The target is a putative zinc ribbon domain-containing protein from Flavobacteriaceae. Its site combines strands and loops near the N-terminus with a helical region farther along the chain.

Target sequence: MKPVICQSCGLPFTIEISGTNRDGSKNMDYCINCFKNGEFVDHSLSLHELEIKLLEMAEIHNEISLEEAQQIIRILPDLKRWKMSSI

The binder is a nanobody, starting from: EVQLVESGGGLVQPGGSLRLSCAASGFAFKNNAMSWVRQAPGKGLEWVATILPDGDGTDYVDSVKGRFTISRDNAKKSLYLQMNSLRAEDTAVYYCAKAVVDPDYNALWYRGQGTLVTVSS

Backbone model:
Amino acid sequence: MKPVICQSCGLPFTIEISGTNRDGSKNMDYCINCFKNGEFVDHSLSLHELEIKLLEMAEIHNEISLEEAQQIIRILPDLKRWKMSSI
Amino acid sequence: EVQLVESGGGLVQPGGSLRLSCAASGFAFKNNAMSWVRQAPGKGLEWVATILPDGDGTDYVDSVKGRFTISRDNAKKSLYLQMNSLRAEDTAVYYCAKAVVDPDYNALWYRGQGTLVTVSS
């Protein structure tokens, strides 16, 4: 089984460690850090704030590579969470 | 550079135990979820277990629940897999892994060279 891309933050996760729907079942689109009880953990998060966080993860915290962060940033507008909010 | 180096594999009888280790370097280990994946001879990769960065969240493939325990030591940048009650079906190369996004926007396992576990009479 391959990891999948969280449709909110763009980071990879395993479906077994996924977000949760309101009924407690696993959400297949979003990771545990982004989606709990059928709601986004950070309702007010903007795309620009997320881009900044991804760059900080790479440049300051060494959590992901800069190349990985830049690639995730390029795909963010196409993810389910952000594609629906673009108009 | 991200490096993951697995060790602790070997030959063991059914019902036996092994403890695998993984030394990680080149990234903030403590901030990354870590996984074990395995590949049996002639088969594809199978996800085995994942542990969250703080160690409080773990999950396992059903076939190993109750027999395998994933753990981590963030100070030593090390990941472990305690394998008990081993069965012939557990025979595989075991890889320490982190999920990454590649240049083609695919999520995939970045893994080391692996350590061979053989369970045989």

Numbering is sequential along each chain and follows no antibody scheme. All structures and outcomes are computed, so each verdict reflects a prediction rather than an experiment. Each step mutates the parent sequence, the best design so far, and is compared with it.

Problem. Binder Leu52, in CDR2, rests against target Ile17. What does L52R do?

Solution. It ranks lower. Arginine contacts target Glu16 and hydrogen-bonds to its backbone, which apparently does not repay the lost hydrophobic contact with Ile17.

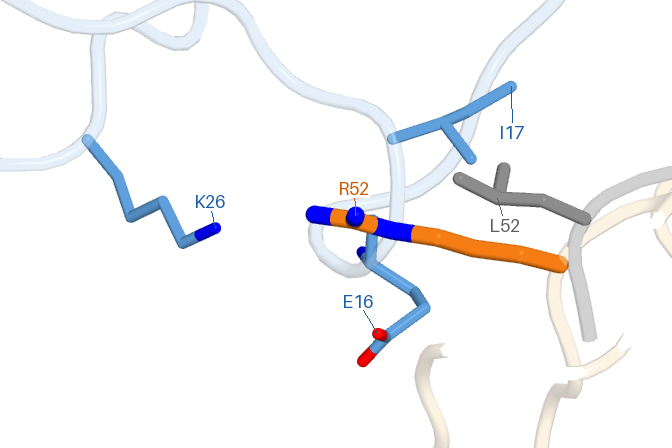
L52R, with the old side chain gray, the new one orange, and target Glu16, Ile17 and Lys26 blue. The close-ups each come from a single predicted structure, whose polar contacts are dashed; the text counts only contacts that most of the models share.

Problem. In CDR1, Asn32 hydrogen-bonds to the backbone of target Glu63. How does N32H fare?

Solution. It is predicted to impair binding severely, and the nanobody cannot be placed reliably. The larger ring may be unable to reproduce asparagine's bonding geometry.

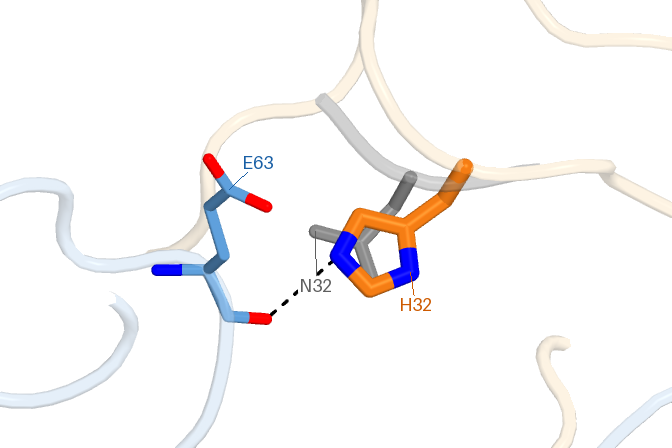
N32H beside target Glu63.

Problem. Tyr105 in CDR3 lies on target Gln71 and Ile75 and hydrogen-bonds to Arg74. What follows from Y105I?

Solution. The mutation is computed to be unfavorable. Isoleucine keeps the packing but loses the hydrogen bond, so it may impose bulk on the loop for less return.

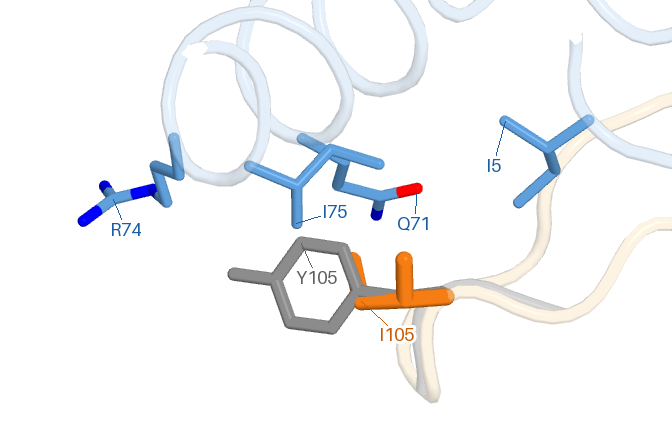
Y105I with target Ile5, Gln71, Arg74 and Ile75.

Problem. Asp59 in CDR2 touches target Glu16 and forms a salt bridge with Lys26. Does D59T matter?

Solution. The ranking is about the same, and the parent sequence stays. Threonine keeps the Glu16 contact without the bridge, and binder Trp47 meets target Met1. Losing an attraction to lysine may be offset by removing a repulsion from glutamate.

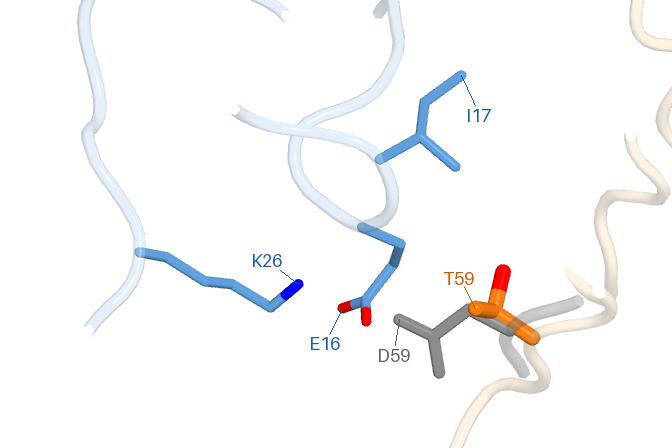
D59T near target Glu16, Ile17 and Lys26.

Problem. What if D59G removes that side chain from beside target Glu16 and Lys26 altogether?

Solution. Again little changes, and aspartate stays. Glycine makes no consistent contact, while binder Trp47 again reaches target Met1. Position 59 seems to contribute little overall.

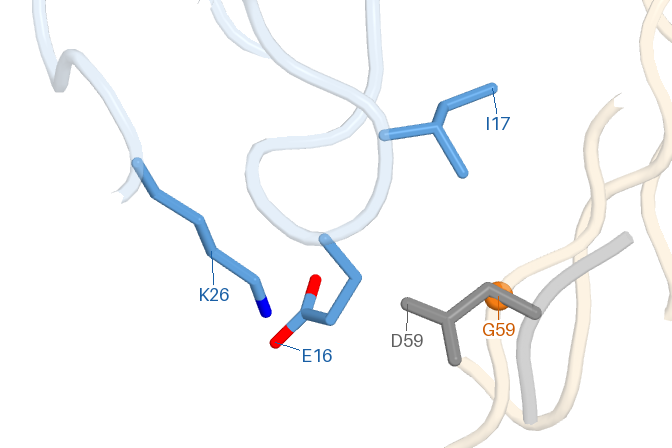
D59G near target Glu16, Ile17 and Lys26.

Problem. Leu108 in CDR3 only grazes target Pro3. What comes of L108S?

Solution. It ranks higher and becomes the parent sequence. Serine is just as marginal a contact, but binder Trp47 now meets target Met1, and binder Val100 meets target Glu68. Shedding a little-used hydrophobic side chain may let the loop settle.

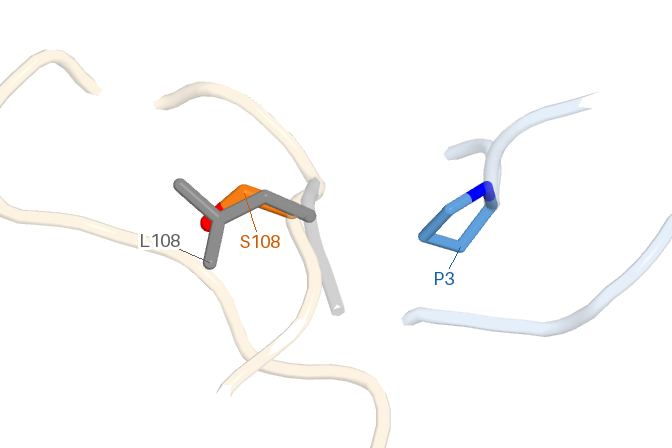
L108S beside target Pro3.

Problem. Binder Ser108 now sits at the edge of target Pro3. How does S108M compare?

Solution. It ranks far lower. Methionine hardly reaches Pro3 either, and packing on target Glu68 shifts from binder Val100 to Val101. Binder Tyr105 also leaves target Arg74. A long side chain here probably disturbs CDR3.

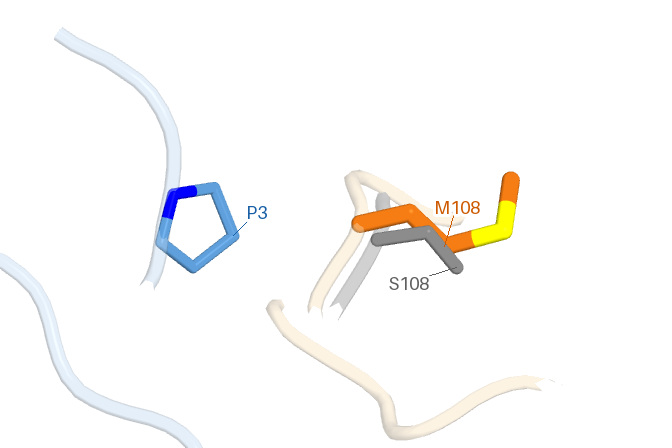
S108M beside target Pro3.

Problem. Binder Ala99 sits on target Pro3 and Pro12, while binder Ser108 skims Pro3. What do A99L and S108R do together?

Solution. The pair is computed to be unfavorable. Leucine adds target Phe13 and Thr14 to its contacts, arginine remains peripheral, and binder Val100 loses target Glu68. Added bulk may shift the loop, though neither mutation can be blamed alone.

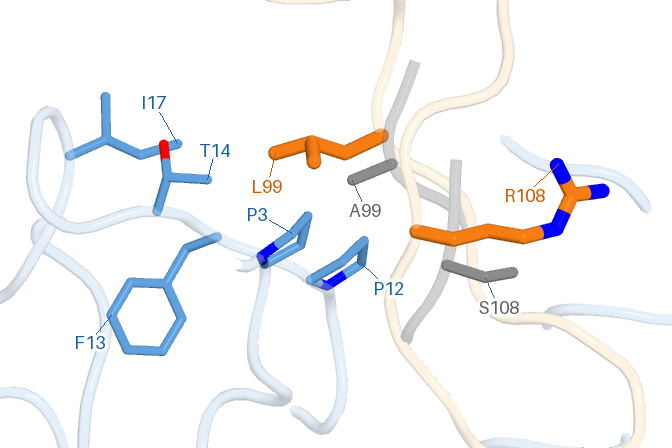
A99L and S108R with target Pro3, Pro12, Phe13, Thr14 and Ile17.

Problem. Lys98, at the base of CDR3, makes only glancing contact with target Glu63 and Glu68. What is the effect of K98L?

Solution. Predicted binding is greatly impaired, and no dependable arrangement of the complex emerges. Lysine may complement these acidic residues from a distance, or support the loop's shape.

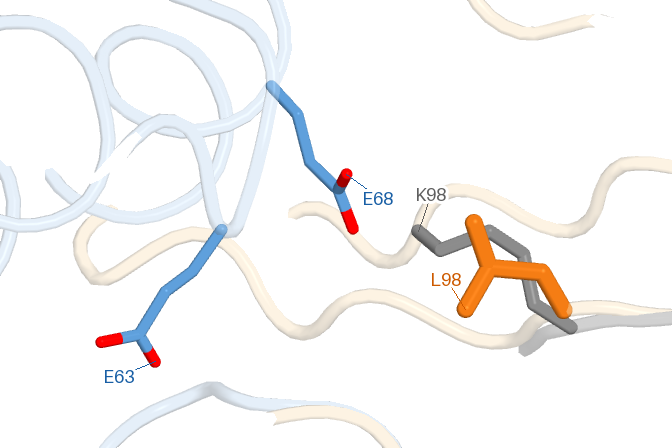
K98L laid onto the parent's pose, with target Glu63 and Glu68.

Problem. Binder Asn106 brushes target Ile5, and binder Ala107 lies against target Pro3 and Val4. What about N106M with A107W?

Solution. This design ranks far lower, and its placement is uncertain. Tryptophan may not fit where alanine does, but the two mutations are not separated.

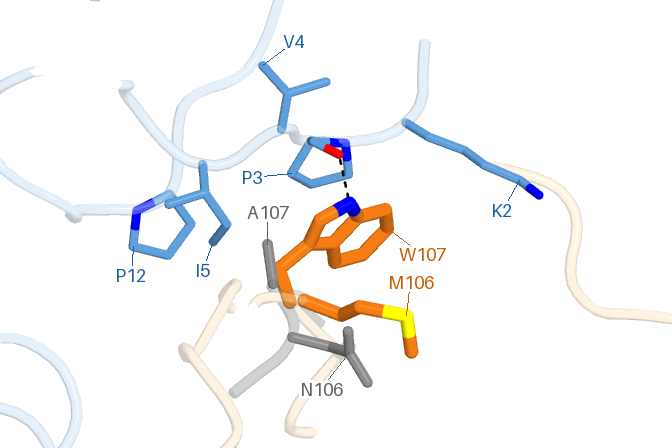
N106M and A107W with target Lys2, Pro3, Val4, Ile5 and Pro12.

Problem. Binder Val101 nestles among target Ile5, Pro12 and Ile72, its backbone hydrogen-bonded to Glu68. What happens when V101F is paired with A107I, which replaces the alanine on target Pro3 and Val4?

Solution. The combination is computed to be strongly unfavorable, with no trustworthy bound structure. Both mutations enlarge side chains that already touch the target, so crowding at either is plausible.

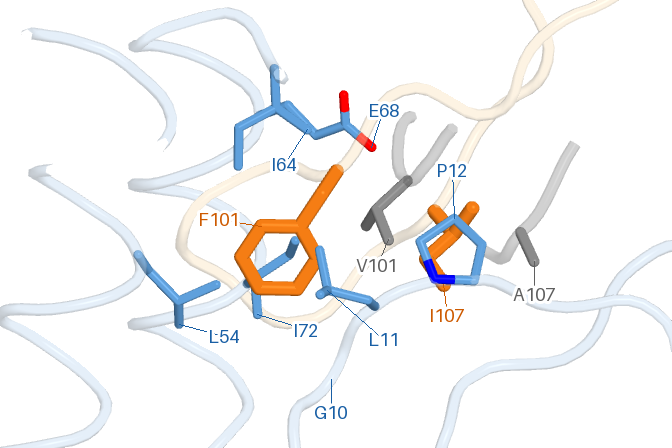
V101F and A107I laid onto the parent's pose, with target residues including Pro12, Glu68 and Ile72.

Problem. Binder Tyr105 currently leans on target Gln71, Arg74 and Ile75. Where does Y105G rank?

Solution. Higher, and it is carried forward. Glycine only skims target Ile5, Gln71 and Ile75, so contacts do not explain the gain. Given isoleucine's lower rank in an earlier parent, the benefit may come from glycine's small size or backbone freedom.

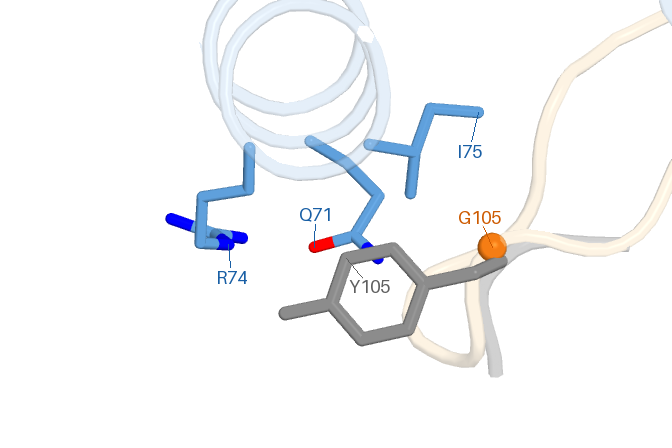
Y105G with target Gln71, Arg74 and Ile75.

Problem. Binder Leu52 still contacts target Ile17. Does L52I make a difference?

Solution. Hardly any, and leucine stays. Isoleucine only brushes target Glu16 and Ile17. Beside the arginine result, this suggests that hydrophobic character or moderate size matters more than close packing.

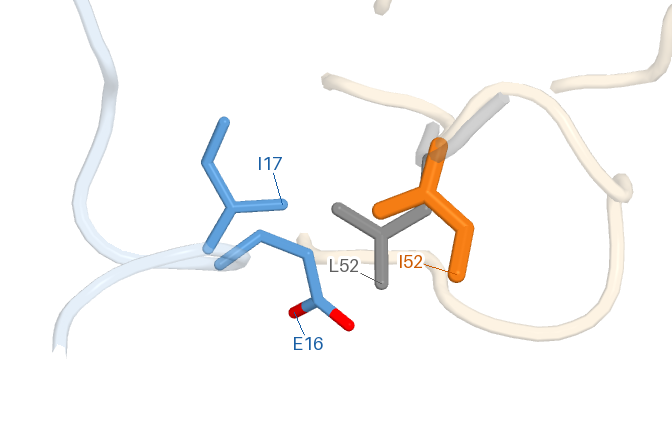
L52I near target Glu16 and Ile17.

Problem. Phe27 in CDR1 scarcely reaches target Asn62. What does F27T bring?

Solution. It is predicted to impair binding. Threonine grazes target Asn62 and Glu63, and binder Asn32 loses its hydrogen bond to the Glu63 backbone. The aromatic ring probably helps hold CDR1 in shape.

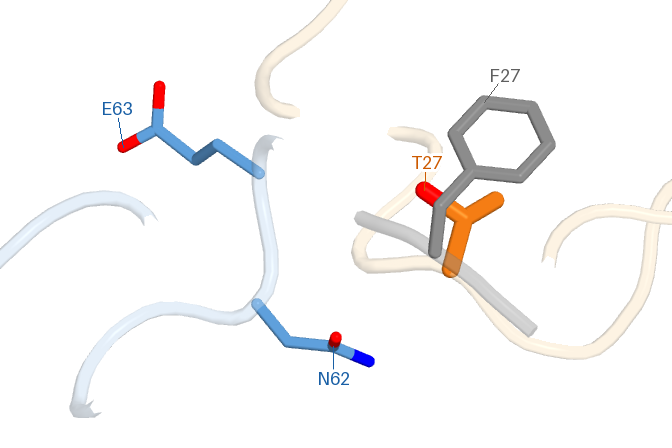
F27T near target Asn62 and Glu63.

Problem. Binder Ala99 faces target Pro3 and Pro12. How does A99V fare?

Solution. The variant ranks lower. Valine touches the same prolines, so its branched side chain gains no partner and may crowd the space.

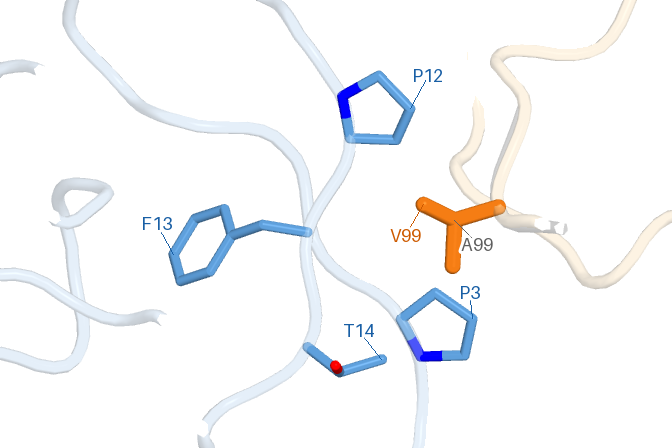
A99V with target Pro3, Pro12, Phe13 and Thr14.

Problem. In CDR1, Asn31 contacts target Glu63, and Ala33 lightly touches target Ile17. What do N31R and A33V do?

Solution. Together they are predicted to improve binding, and both enter the parent sequence. Arginine lies against target His61 and Glu63 and forms a salt bridge with the latter, although binder Ala28 loses its Glu63 contact. Valine still only grazes Ile17. Charge pairing is a plausible reason, but neither mutation is tested alone.

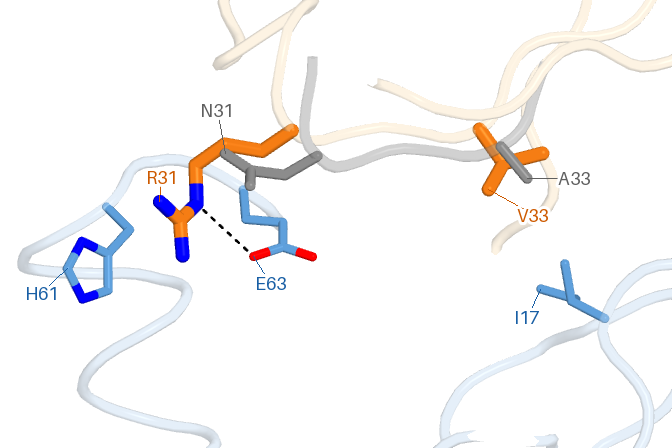
N31R and A33V with target Ile17, His61 and Glu63.

Problem. Binder Gly26 lies just within reach of target Asn62. What results from G26Y?

Solution. The ranking holds about level, and glycine is retained. Tyrosine makes the same faint contact and probably points toward solvent.

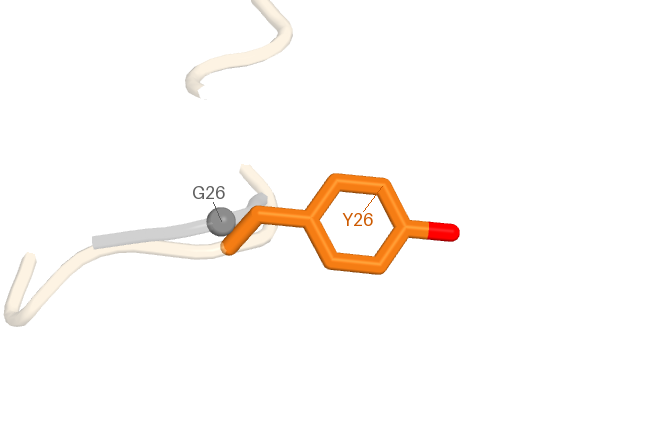
G26Y, with no target residue near enough to draw.

Problem. Trp109 in CDR3 covers target Pro3 and Thr14. What does W109S do?

Solution. It is computed to be highly unfavorable. Serine retains only a slight touch on Pro3, although binder Trp47 gains contact with target Glu16. The broad indole likely supplies packing that serine cannot.

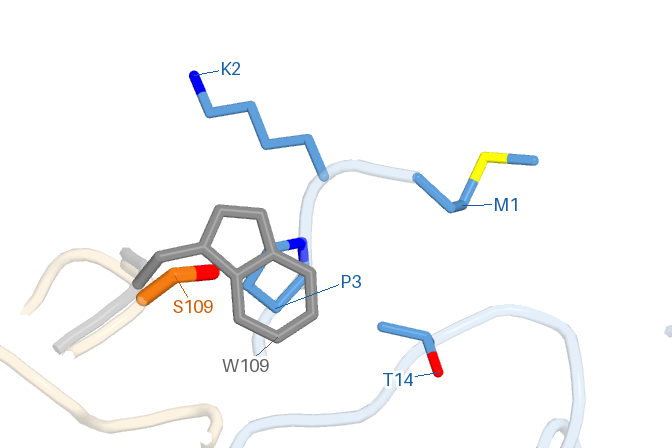
W109S with target Met1, Lys2, Pro3 and Thr14.

Problem. Binder Arg31 touches target His61 and pairs with Glu63, while binder Ala99 rests on target Pro3 and Pro12. How do R31L and A99D fare together?

Solution. They rank far lower. Leucine keeps a Glu63 contact but loses His61 and the salt bridge, and aspartate puts a charge against the nonpolar prolines. Binder Trp109 trades target Thr14 for Met1, and binder Lys98 gains a salt bridge with target Glu68. Either mutation could account for the drop.

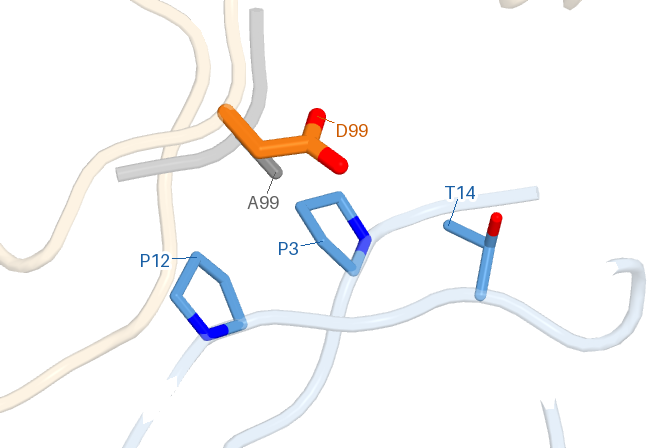
A99D with target Pro3, Pro12 and Thr14.

The best design carries N31R, A33V, Y105G and L108S. It ranks far higher than the start, and its interface is predicted with confidence.

Final sequence: EVQLVESGGGLVQPGGSLRLSCAASGFAFKRNVMSWVRQAPGKGLEWVATILPDGDGTDYVDSVKGRFTISRDNAKKSLYLQMNSLRAEDTAVYYCAKAVVDPDGNASWYRGQGTLVTVSS

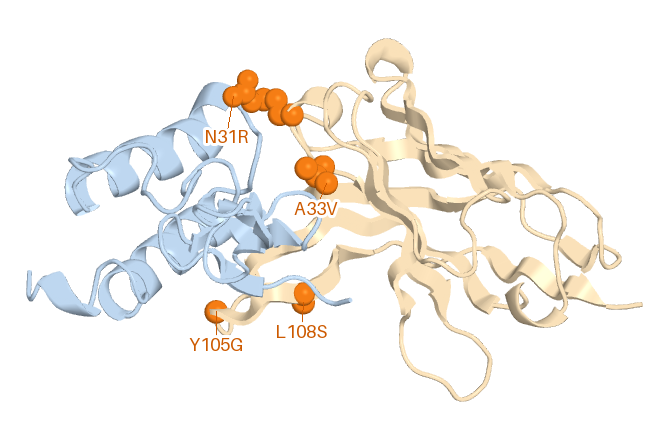
The final complex, with the target pale blue, the binder pale orange and side chains that differ from the start as orange spheres.

The predictions favor a CDR3 whose side chains match the target's nonpolar patch in size. That means small Ala99 on target Pro3 and Pro12, compact Val101 among target Ile5, Pro12 and Ile72, small Ala107 on target Pro3 and Val4, and broad Trp109 across target Pro3 and Thr14. Nearby in the loop, they prefer glycine at 105 and serine at 108, although neither makes much contact.

Toward the target's acidic residues, they favor binder Asn32 bonded to the Glu63 backbone, binder Arg31 (introduced with Val33) paired with that glutamate, and binder Lys98 close by. Binder Phe27 seems to support this arrangement. Binder position 52 accepts leucine or isoleucine, and positions 26 and 59 tolerate the mutations tried.

They disfavor added bulk at binder position 99, arginine at 52, isoleucine at 105, long side chains at 108, and the replacements tried for Phe27, Asn32, Lys98 and Trp109. Larger residues at 101 and 107 and a charge at 99 also look risky, though that evidence comes only from paired mutations.